# Designing a minibinder for acyl carrier protein

The target is an acyl carrier protein from Alphaproteobacteria.

Target sequence: MSYTTLRSFISEEFAPDISPENLSDDLDLIETGIVDSLGVLKLIAFLEGEFDLNITPDELDADLYRTIGLIEAMITSKQMKVAV

Starting binder: SDEKVIKLAFDTLNVILELAKKEAPEEAVEELKRLIKRLASLDLPAEDYRALLQIFVNDDKAERKYGLTKEELVKNMVRDFREFLEKVEKRLAQ

Here is the predicted structure of the unmutated complex.
């Protein structure tokens, strides 16, 4: 499953000097400073709009969005629950 | 955890304050400073911080949907934060 829109969003919004294909799945977006605290909220807003997800109050936790790998896993998990 | 949510809320408010200094009128910056101090003085439970964060998520959605400027985003966030605190303070007075 390709999450091209996620990588494009992160590149364009937070790291315009890094192309989407060069964003490693395990890059720590928070420790590197690419995504700050408001950036986490912007990312959540994007995820809800782009993937029609429901981010719960318990998921307002920056650690859940630390890497592209974690975000992709969250999208997949939530989409599987909706499809059932 | 409760501690993580509270930390995220104040970290977010500090980032919004820095954005306001760059993009919004001084009046909005000064009001935001006052609102942050009021919030800190109330020692609210974590669910209130979660509600505030969700309000800011909704403001970010509106920015993206309507193509708002950074100044417009900041003004909306300050307005919504003010209204949030008014509701909380009314609840606590009862």
């Amino acid at each position: 499953m390709s999450y091209t829109t996620l990588r494009s969003f992160i590149s364009e919004e937070f790291a315009p000097d890094i192309s989407p294909e060069n964003l490693s799945d395990d890059l720590d977006l928070i420790e590197t400073g690419i995504v700050d605290s408001l950036g986490v909220l912007k990312l959540i807003a994007f995820l809800e709009g782009e993937f029609d997800l429901n981010i719960t109050p318990d998921e307002l936790d920056a650690d859940l969005y630390r890497t592209i790998g974690l975000i992709e896993a969250m999208i997949t998990s939530k989409q599987m629950k909706v499809a059932v | 955890s409760d501690e993580k949510v509270i930390k995220l809320a104040f970290d977010t408010l500090n980032v919004i304050l820095e954005l306001a200094k760059k993009e919004a009128p001084e009046e909005a910056v000064e009001e935001l400073k006052r609102l942050i101090k009021r919030l800190a003085s109330l020692d609210l439970p974590a669910e209130d911080y979660r509600a505030l964060l969700q309000i800011f998520v909704n403001d970010d959605k509106a920015e993206r949907k309507y193509g708002l400027t950074k100044e417009e985003l900041v003004k909306n966030m300050v307005r919504d934060f003010r209204e949030f605190l008014e509701k909380v303070e009314k609840r606590l007075a009862q």

All structures and binding changes here are computed predictions, not laboratory measurements.

## Step 1: K4H/L8Y/D60E

The starting binder is our first reference. Its K4 forms salt bridges with target D61 and D63, its L8 rests on target S37, and its D60 pairs with target K42. What does K4H/L8Y/D60E do?

Prediction: Binding is greatly diminished, and the binder cannot be placed reliably. Histidine is mostly neutral and may lose the salt bridges, but any of the substitutions could be responsible.

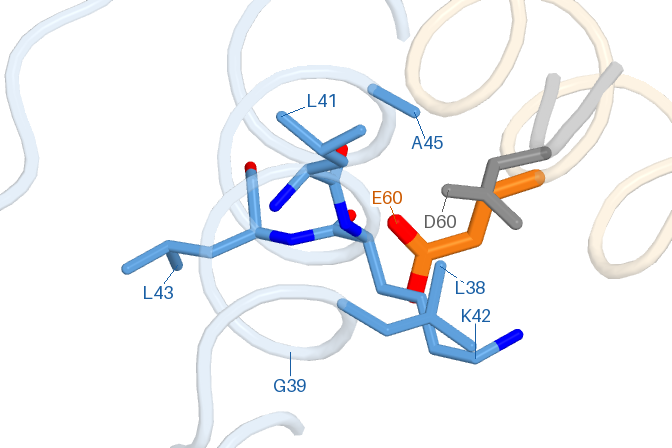
D60E overlaid on the reference pose near target L41 and K42, with the old side chain gray, the new one orange and target residues blue. In every panel, a dashed line is a polar contact in that particular model; the text follows the consensus of the predictions, so the two can differ.

## Step 2: L8T

Binder L8, in helix 1, touches target S37. How does a smaller, more polar threonine fare?

Prediction: L8T is harmful, leaving the binding arrangement uncertain. Losing hydrophobic surface may be the cause.

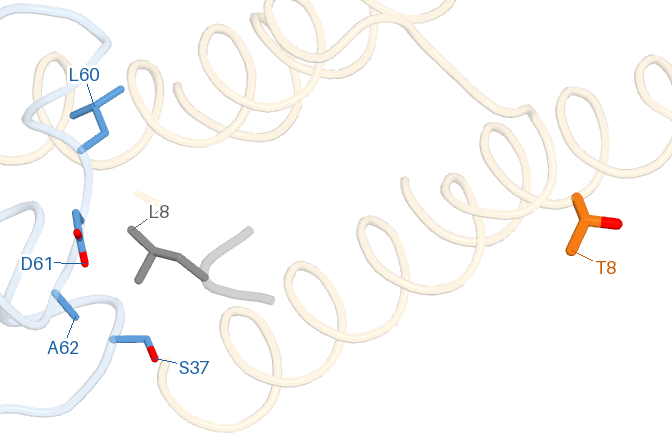
L8T overlaid on the reference pose beside target S37, L60 and A62.

## Step 3: K4Y/K61W/M77I

Binder K4 pairs with target D61 and D63, binder K61 lies against target A45 and pairs with E48, and binder M77 grazes target L38. What follows from K4Y/K61W/M77I?

Prediction: The combination is very harmful, and no dependable complex emerges. Removing lysines that face acidic residues is a plausible cause, though their effects are not isolated.

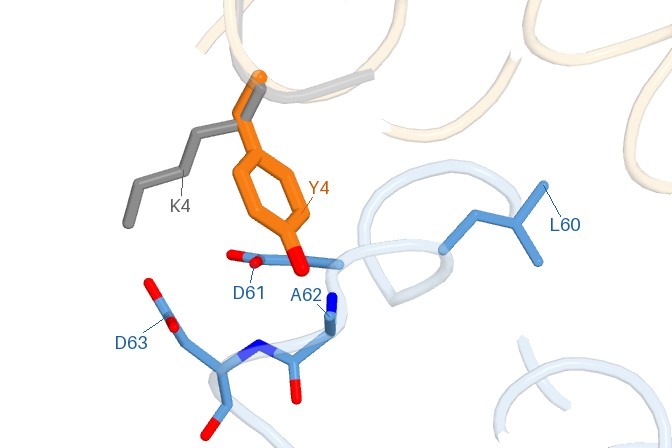
K4Y overlaid on the reference pose near target D61 and D63.

## Step 4: K4W/Q54Y/E63W

Binder K4 bridges to target D61 and D63, binder Q54 brushes target E48, and binder E63 pairs with target K42. What if all three become aromatic?

Prediction: Binding diminishes sharply, with no clear placement on the target. Lost charge pairing, added bulk or both could be at work.

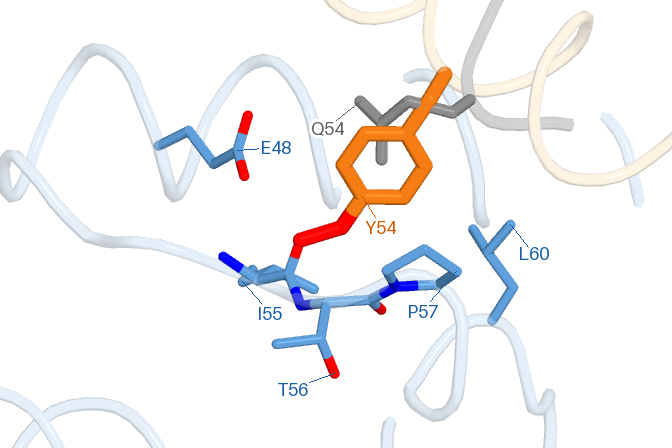
Q54Y beside target E48, I55 and P57.

## Step 5: T12L

Binder T12, in helix 1, sits against target L38 and L41. Does a leucine suit these neighbors?

Prediction: T12L diminishes binding, and its contacts cannot be assigned reliably. Although the neighbors are hydrophobic, there may be too little room for a longer side chain.

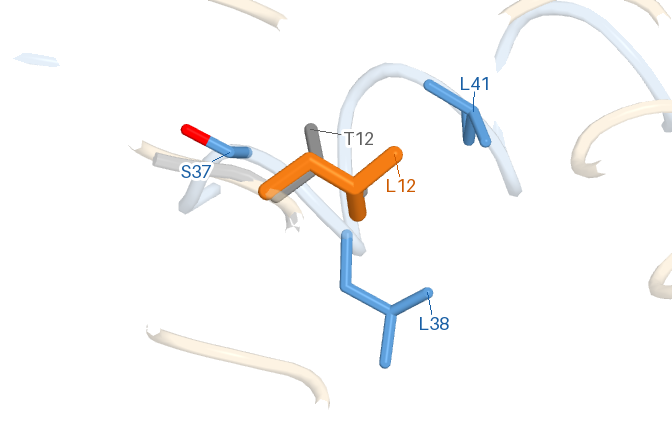
T12L beside target S37, L38 and L41.

## Step 6: V57S/R64P/L73F

In the binder's helix 3, V57 meets target L41, I44 and A45, and R64 meets target F9. Binder L73, in helix 4, only skims target K42. How does V57S/R64P/L73F compare?

Prediction: It is strongly harmful and yields no trustworthy arrangement. Serine gives up hydrophobic surface and proline tends to disrupt helices, so either might contribute.

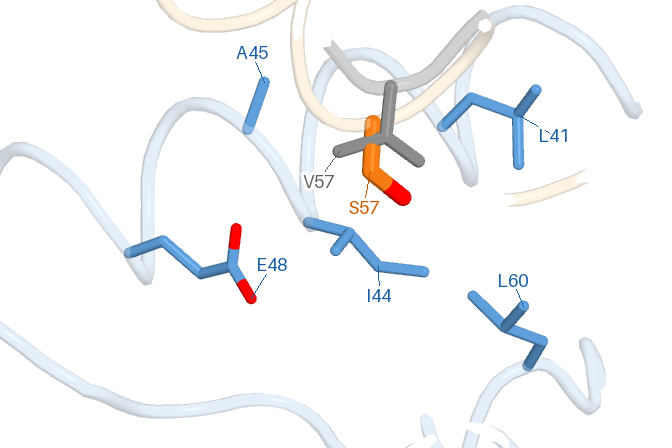
V57S overlaid on the reference pose near target L41, I44 and A45.

## Step 7: L8I

Isoleucine has the same atoms as leucine, branched differently. What happens when it replaces binder L8 against target S37?

Prediction: Binding is greatly diminished, and the binder's placement is unresolved. Like threonine, isoleucine branches next to the backbone, a shape that may fit this helical site poorly.

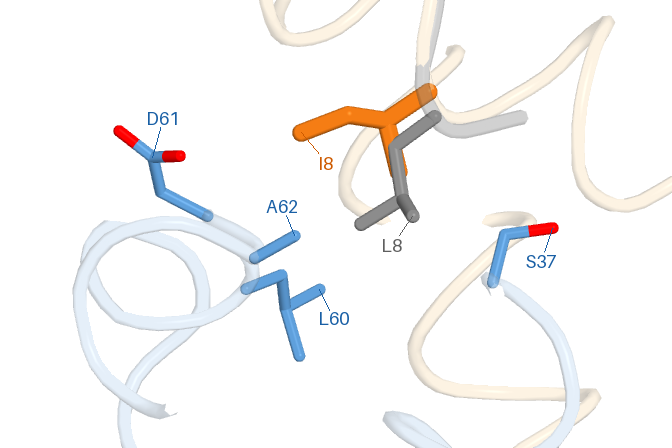
L8I near target S37, L60 and A62.

## Step 8: K4R

Binder K4, in helix 1, offers a positive charge to target D61 and D63. What does arginine do there?

Prediction: K4R is harmless but brings no clear gain, so the reference keeps lysine. Arginine makes the same salt bridges, suggesting that either positive side chain serves.

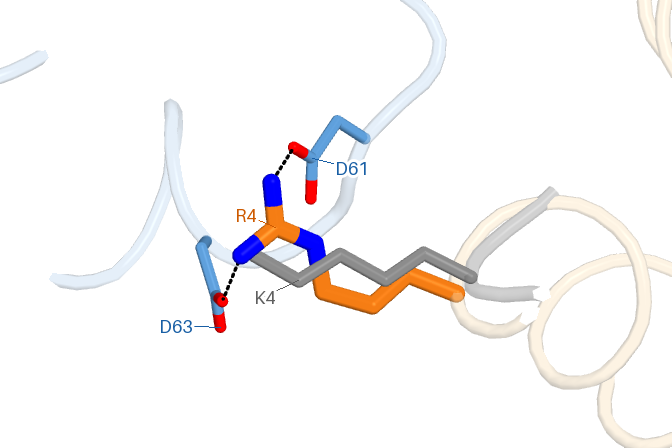
K4R with target D61 and D63.

## Step 9: K61I

Binder K61, in helix 3, lies along target A45 and E48, forming a salt bridge with the latter. What is the effect of isoleucine?

Prediction: The substitution is harmful. Isoleucine still touches target A45 but cannot pair with E48, and binder D60 and E63 lose their salt bridges to target K42. A new contact between binder D60 and target A45 apparently does not make up for this.

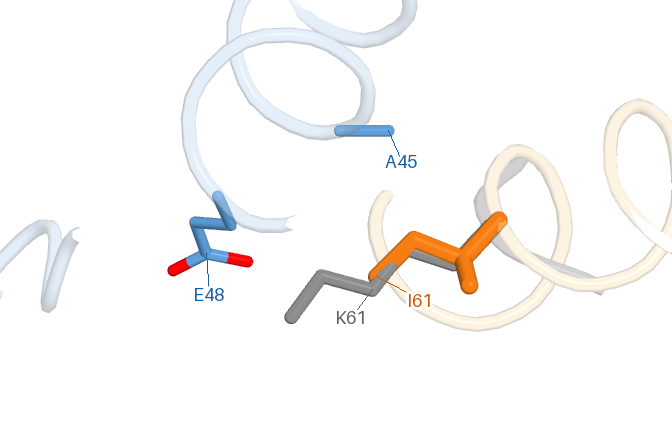
K61I with target A45 and E48.

## Step 10: L8F

The reference still has L8 against target S37. How does phenylalanine's flat ring fare?

Prediction: L8F boosts binding and joins the reference. The ring keeps target S37 and also reaches V40, L41, L60 and A62, probably filling a largely hydrophobic hollow that leucine leaves open.

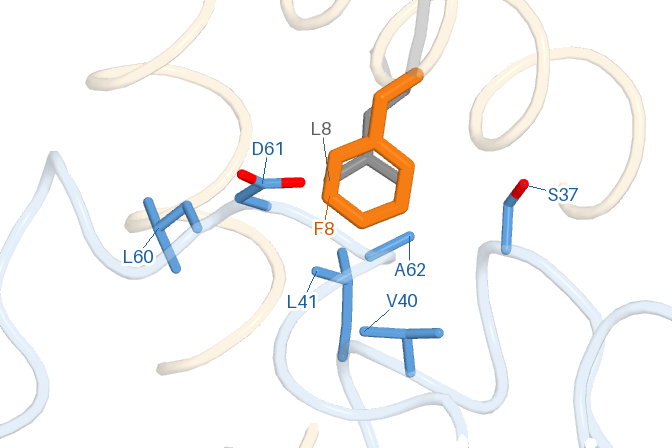
L8F among target S37, V40, L41, L60 and A62.

## Step 11: Q54R

In the new reference, Q54 in helix 3 makes only glancing contact with target E48, I55 and L60. What changes with arginine?

Prediction: Q54R is very helpful and is carried forward with L8F. Arginine forms a salt bridge with target E48 and a hydrogen bond to the backbone of target I55. Its length and positive charge likely turn mere proximity into specific interactions.

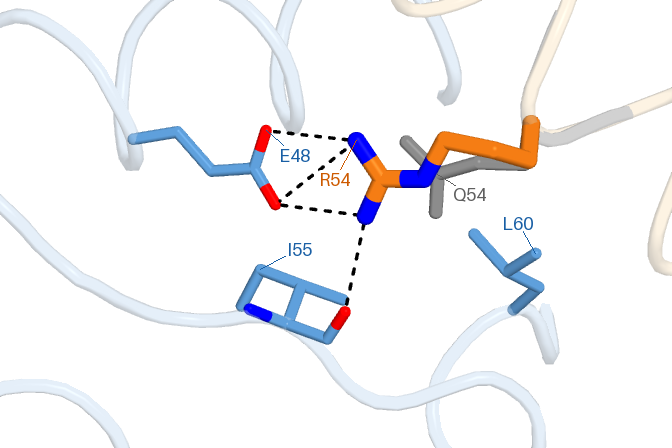
Q54R with target E48, I55 and L60.

## Step 12: V15I/L19F/R50A

Binder V15 contacts target D36 and L38, while binder L19 grazes that same leucine. Binder R50 rests on target P57, hydrogen bonds to its backbone and pairs with target D58. What does V15I/L19F/R50A bring?

Prediction: Binding diminishes steeply. Binder I15 adds target S37, but F19 finds no consistent partner and A50 hardly reaches the target. Elsewhere, binder K4 loses its bridge to target D61, binder T12 leaves target L38, and binder D60 loses its hydrogen bond to target K42. Removing the arginine may matter, but its share cannot be separated.

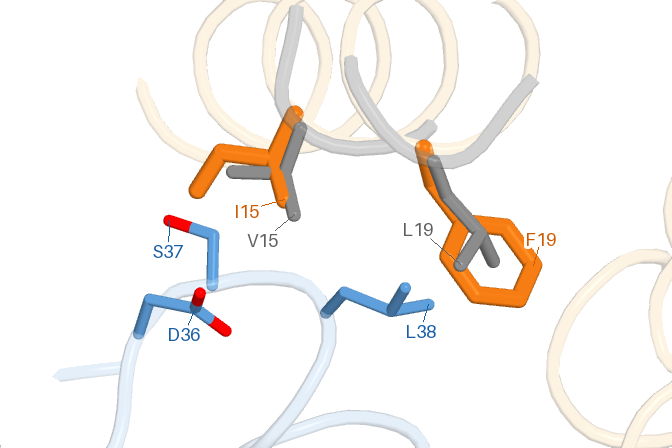
V15I/L19F near target D36, S37 and L38.

## Step 13: D11E/R54Q/D60Y

Binder D11 brushes target S37, binder R54 engages target E48 and I55, and binder D60 holds target K42 by a salt bridge and a backbone hydrogen bond. Where does D11E/R54Q/D60Y leave things?

Prediction: The set is harmless overall, and the reference stays as it is. Binder Q54 gives up arginine's polar interactions, while binder E11 and T12 gain hydrogen bonds with target S37, and binder Y60 lies across target L38, L41 and K42. Binder F8 loses target L60, and binder E63 its bridge to target K42. Gains and losses may roughly cancel.

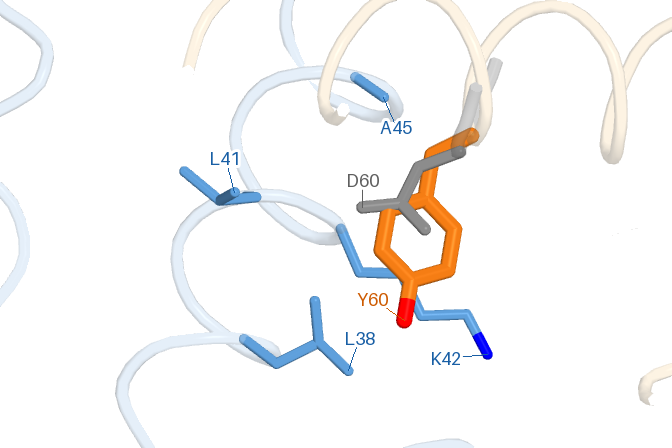
D60Y beside target L38, L41 and K42.

## Step 14: V57Y

Binder V57 nestles among target L41, I44 and A45. How does tyrosine do in its place?

Prediction: V57Y is very harmful, with no convincing bound arrangement. The ring is probably too large for a spot so close to the target helix.

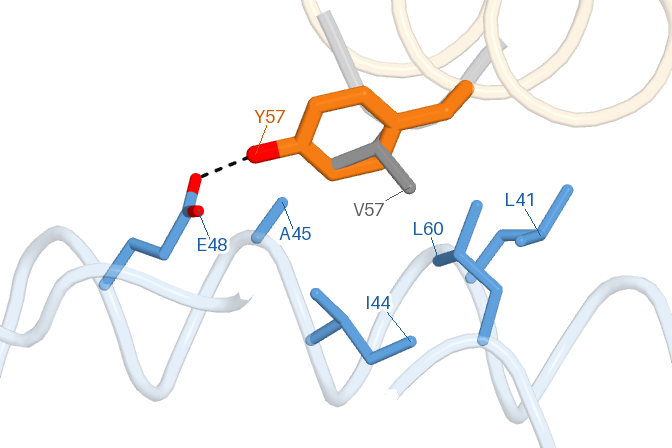
V57Y near target L41, I44 and A45.

## Step 15: F8L/V57I/K61N

Binder F8 occupies the hollow beside target S37, binder V57 meets target L41, I44 and A45, and binder K61 touches target A45 and pairs with E48. What comes of F8L/V57I/K61N?

Prediction: Together they greatly diminish binding. Binder I57 keeps valine's partners, but L8 reaches only target S37, and N61 drops the salt bridge. Binder D60 also loses its hydrogen bond to target K42. Steps 9 and 10 suggest that the changes at positions 8 and 61 are the likelier causes.

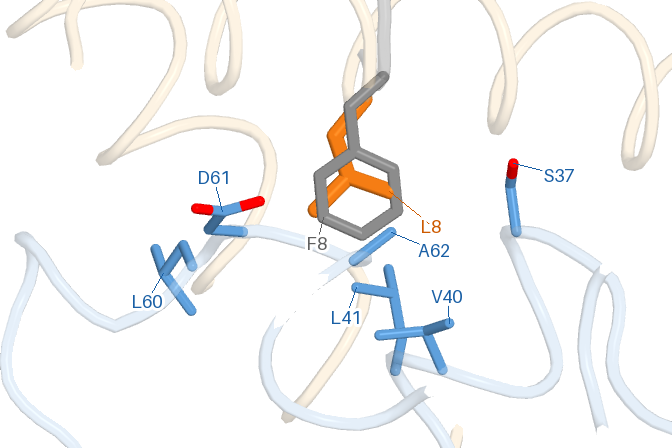
F8L among target S37, V40, L41, L60 and A62.

## Step 16: F8W

Binder F8 contacts target S37, V40, L41, L60 and A62. What does the larger tryptophan do here?

Prediction: F8W is strongly harmful, and the modelled complex becomes unreliable. The hollow seems to fit phenylalanine without room for a fused double ring.

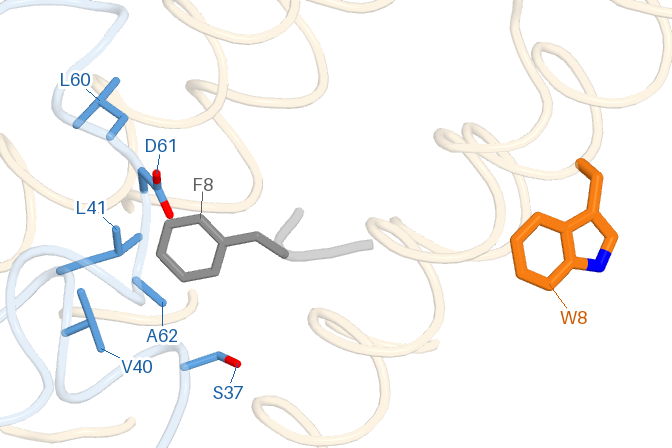
F8W overlaid on the reference pose near target S37, V40, L41 and L60.

## Step 17: D43E/V57I/D60L

Binder D43 sits in a loop with no lasting target contact. Binder V57 meets target L41, I44 and A45, and binder D60 bonds to the side chain and backbone of target K42. How does D43E/V57I/D60L fare?

Prediction: The combination is helpful and becomes the reference. Binder E43 still has no regular partner, I57 keeps valine's contacts, and binder L60 rests against target L41 and K42. The aspartate's polar bonds disappear, as do binder E63's bridge to target K42 and binder F56's contact with target L41. Extra hydrophobic surface around target L41 may outweigh these losses, though no single substitution can take the credit.

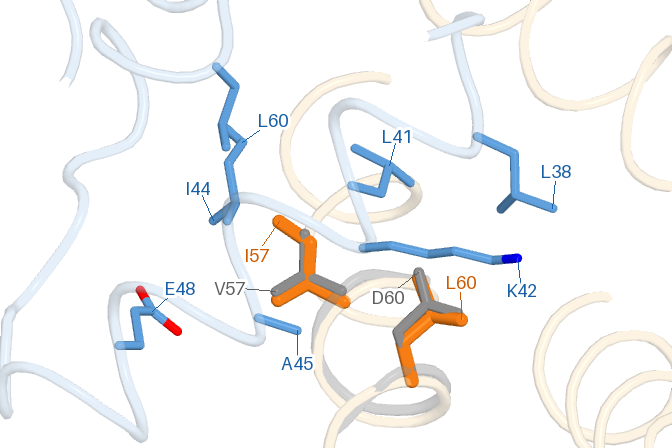
V57I/D60L with target L41, K42, I44 and A45.

## The final design: L8F/D43E/Q54R/V57I/D60L

The best design carries the substitutions from steps 10, 11 and 17, and is predicted to bind far better than the start, with a confidently modelled interface.

Final sequence: SDEKVIKFAFDTLNVILELAKKEAPEEAVEELKRLIKRLASLELPAEDYRALLRIFINDLKAERKYGLTKEELVKNMVRDFREFLEKVEKRLAQ

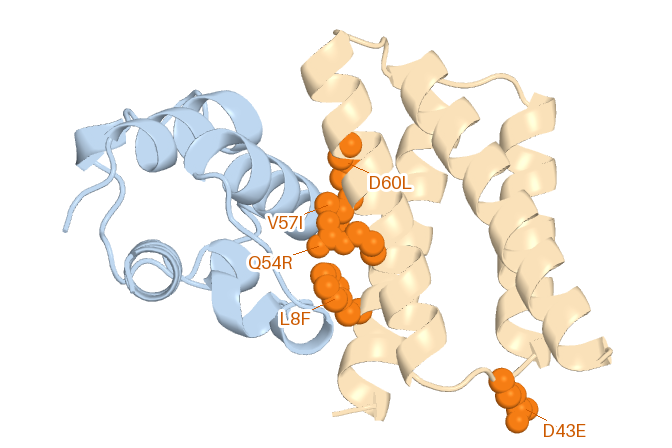
The final complex, with the target pale blue, the binder pale orange and the substituted side chains as orange spheres.

## What this target wants

The predictions favor closely fitted hydrophobic side chains along the target helix from S37 to A45. Phenylalanine is the best residue tried at binder position 8, where threonine, isoleucine and tryptophan are each predicted to diminish binding. Binder position 57 suits valine or isoleucine over tyrosine, and position 12 prefers threonine to leucine. Binder V15 and I16 cover target L38. Binder position 60 can take leucine, at least alongside D43E/V57I, so salt bridges to target K42 appear dispensable.

Around this core, the predictions favor positive charges facing the target's acids: lysine or arginine at binder position 4 for target D61 and D63, and binder R54 and K61 for target E48. Binder R50, which reaches the backbone of target P57, also looks worth keeping, though it is never changed alone. Avoid stripping these charges or crowding the core with oversized side chains.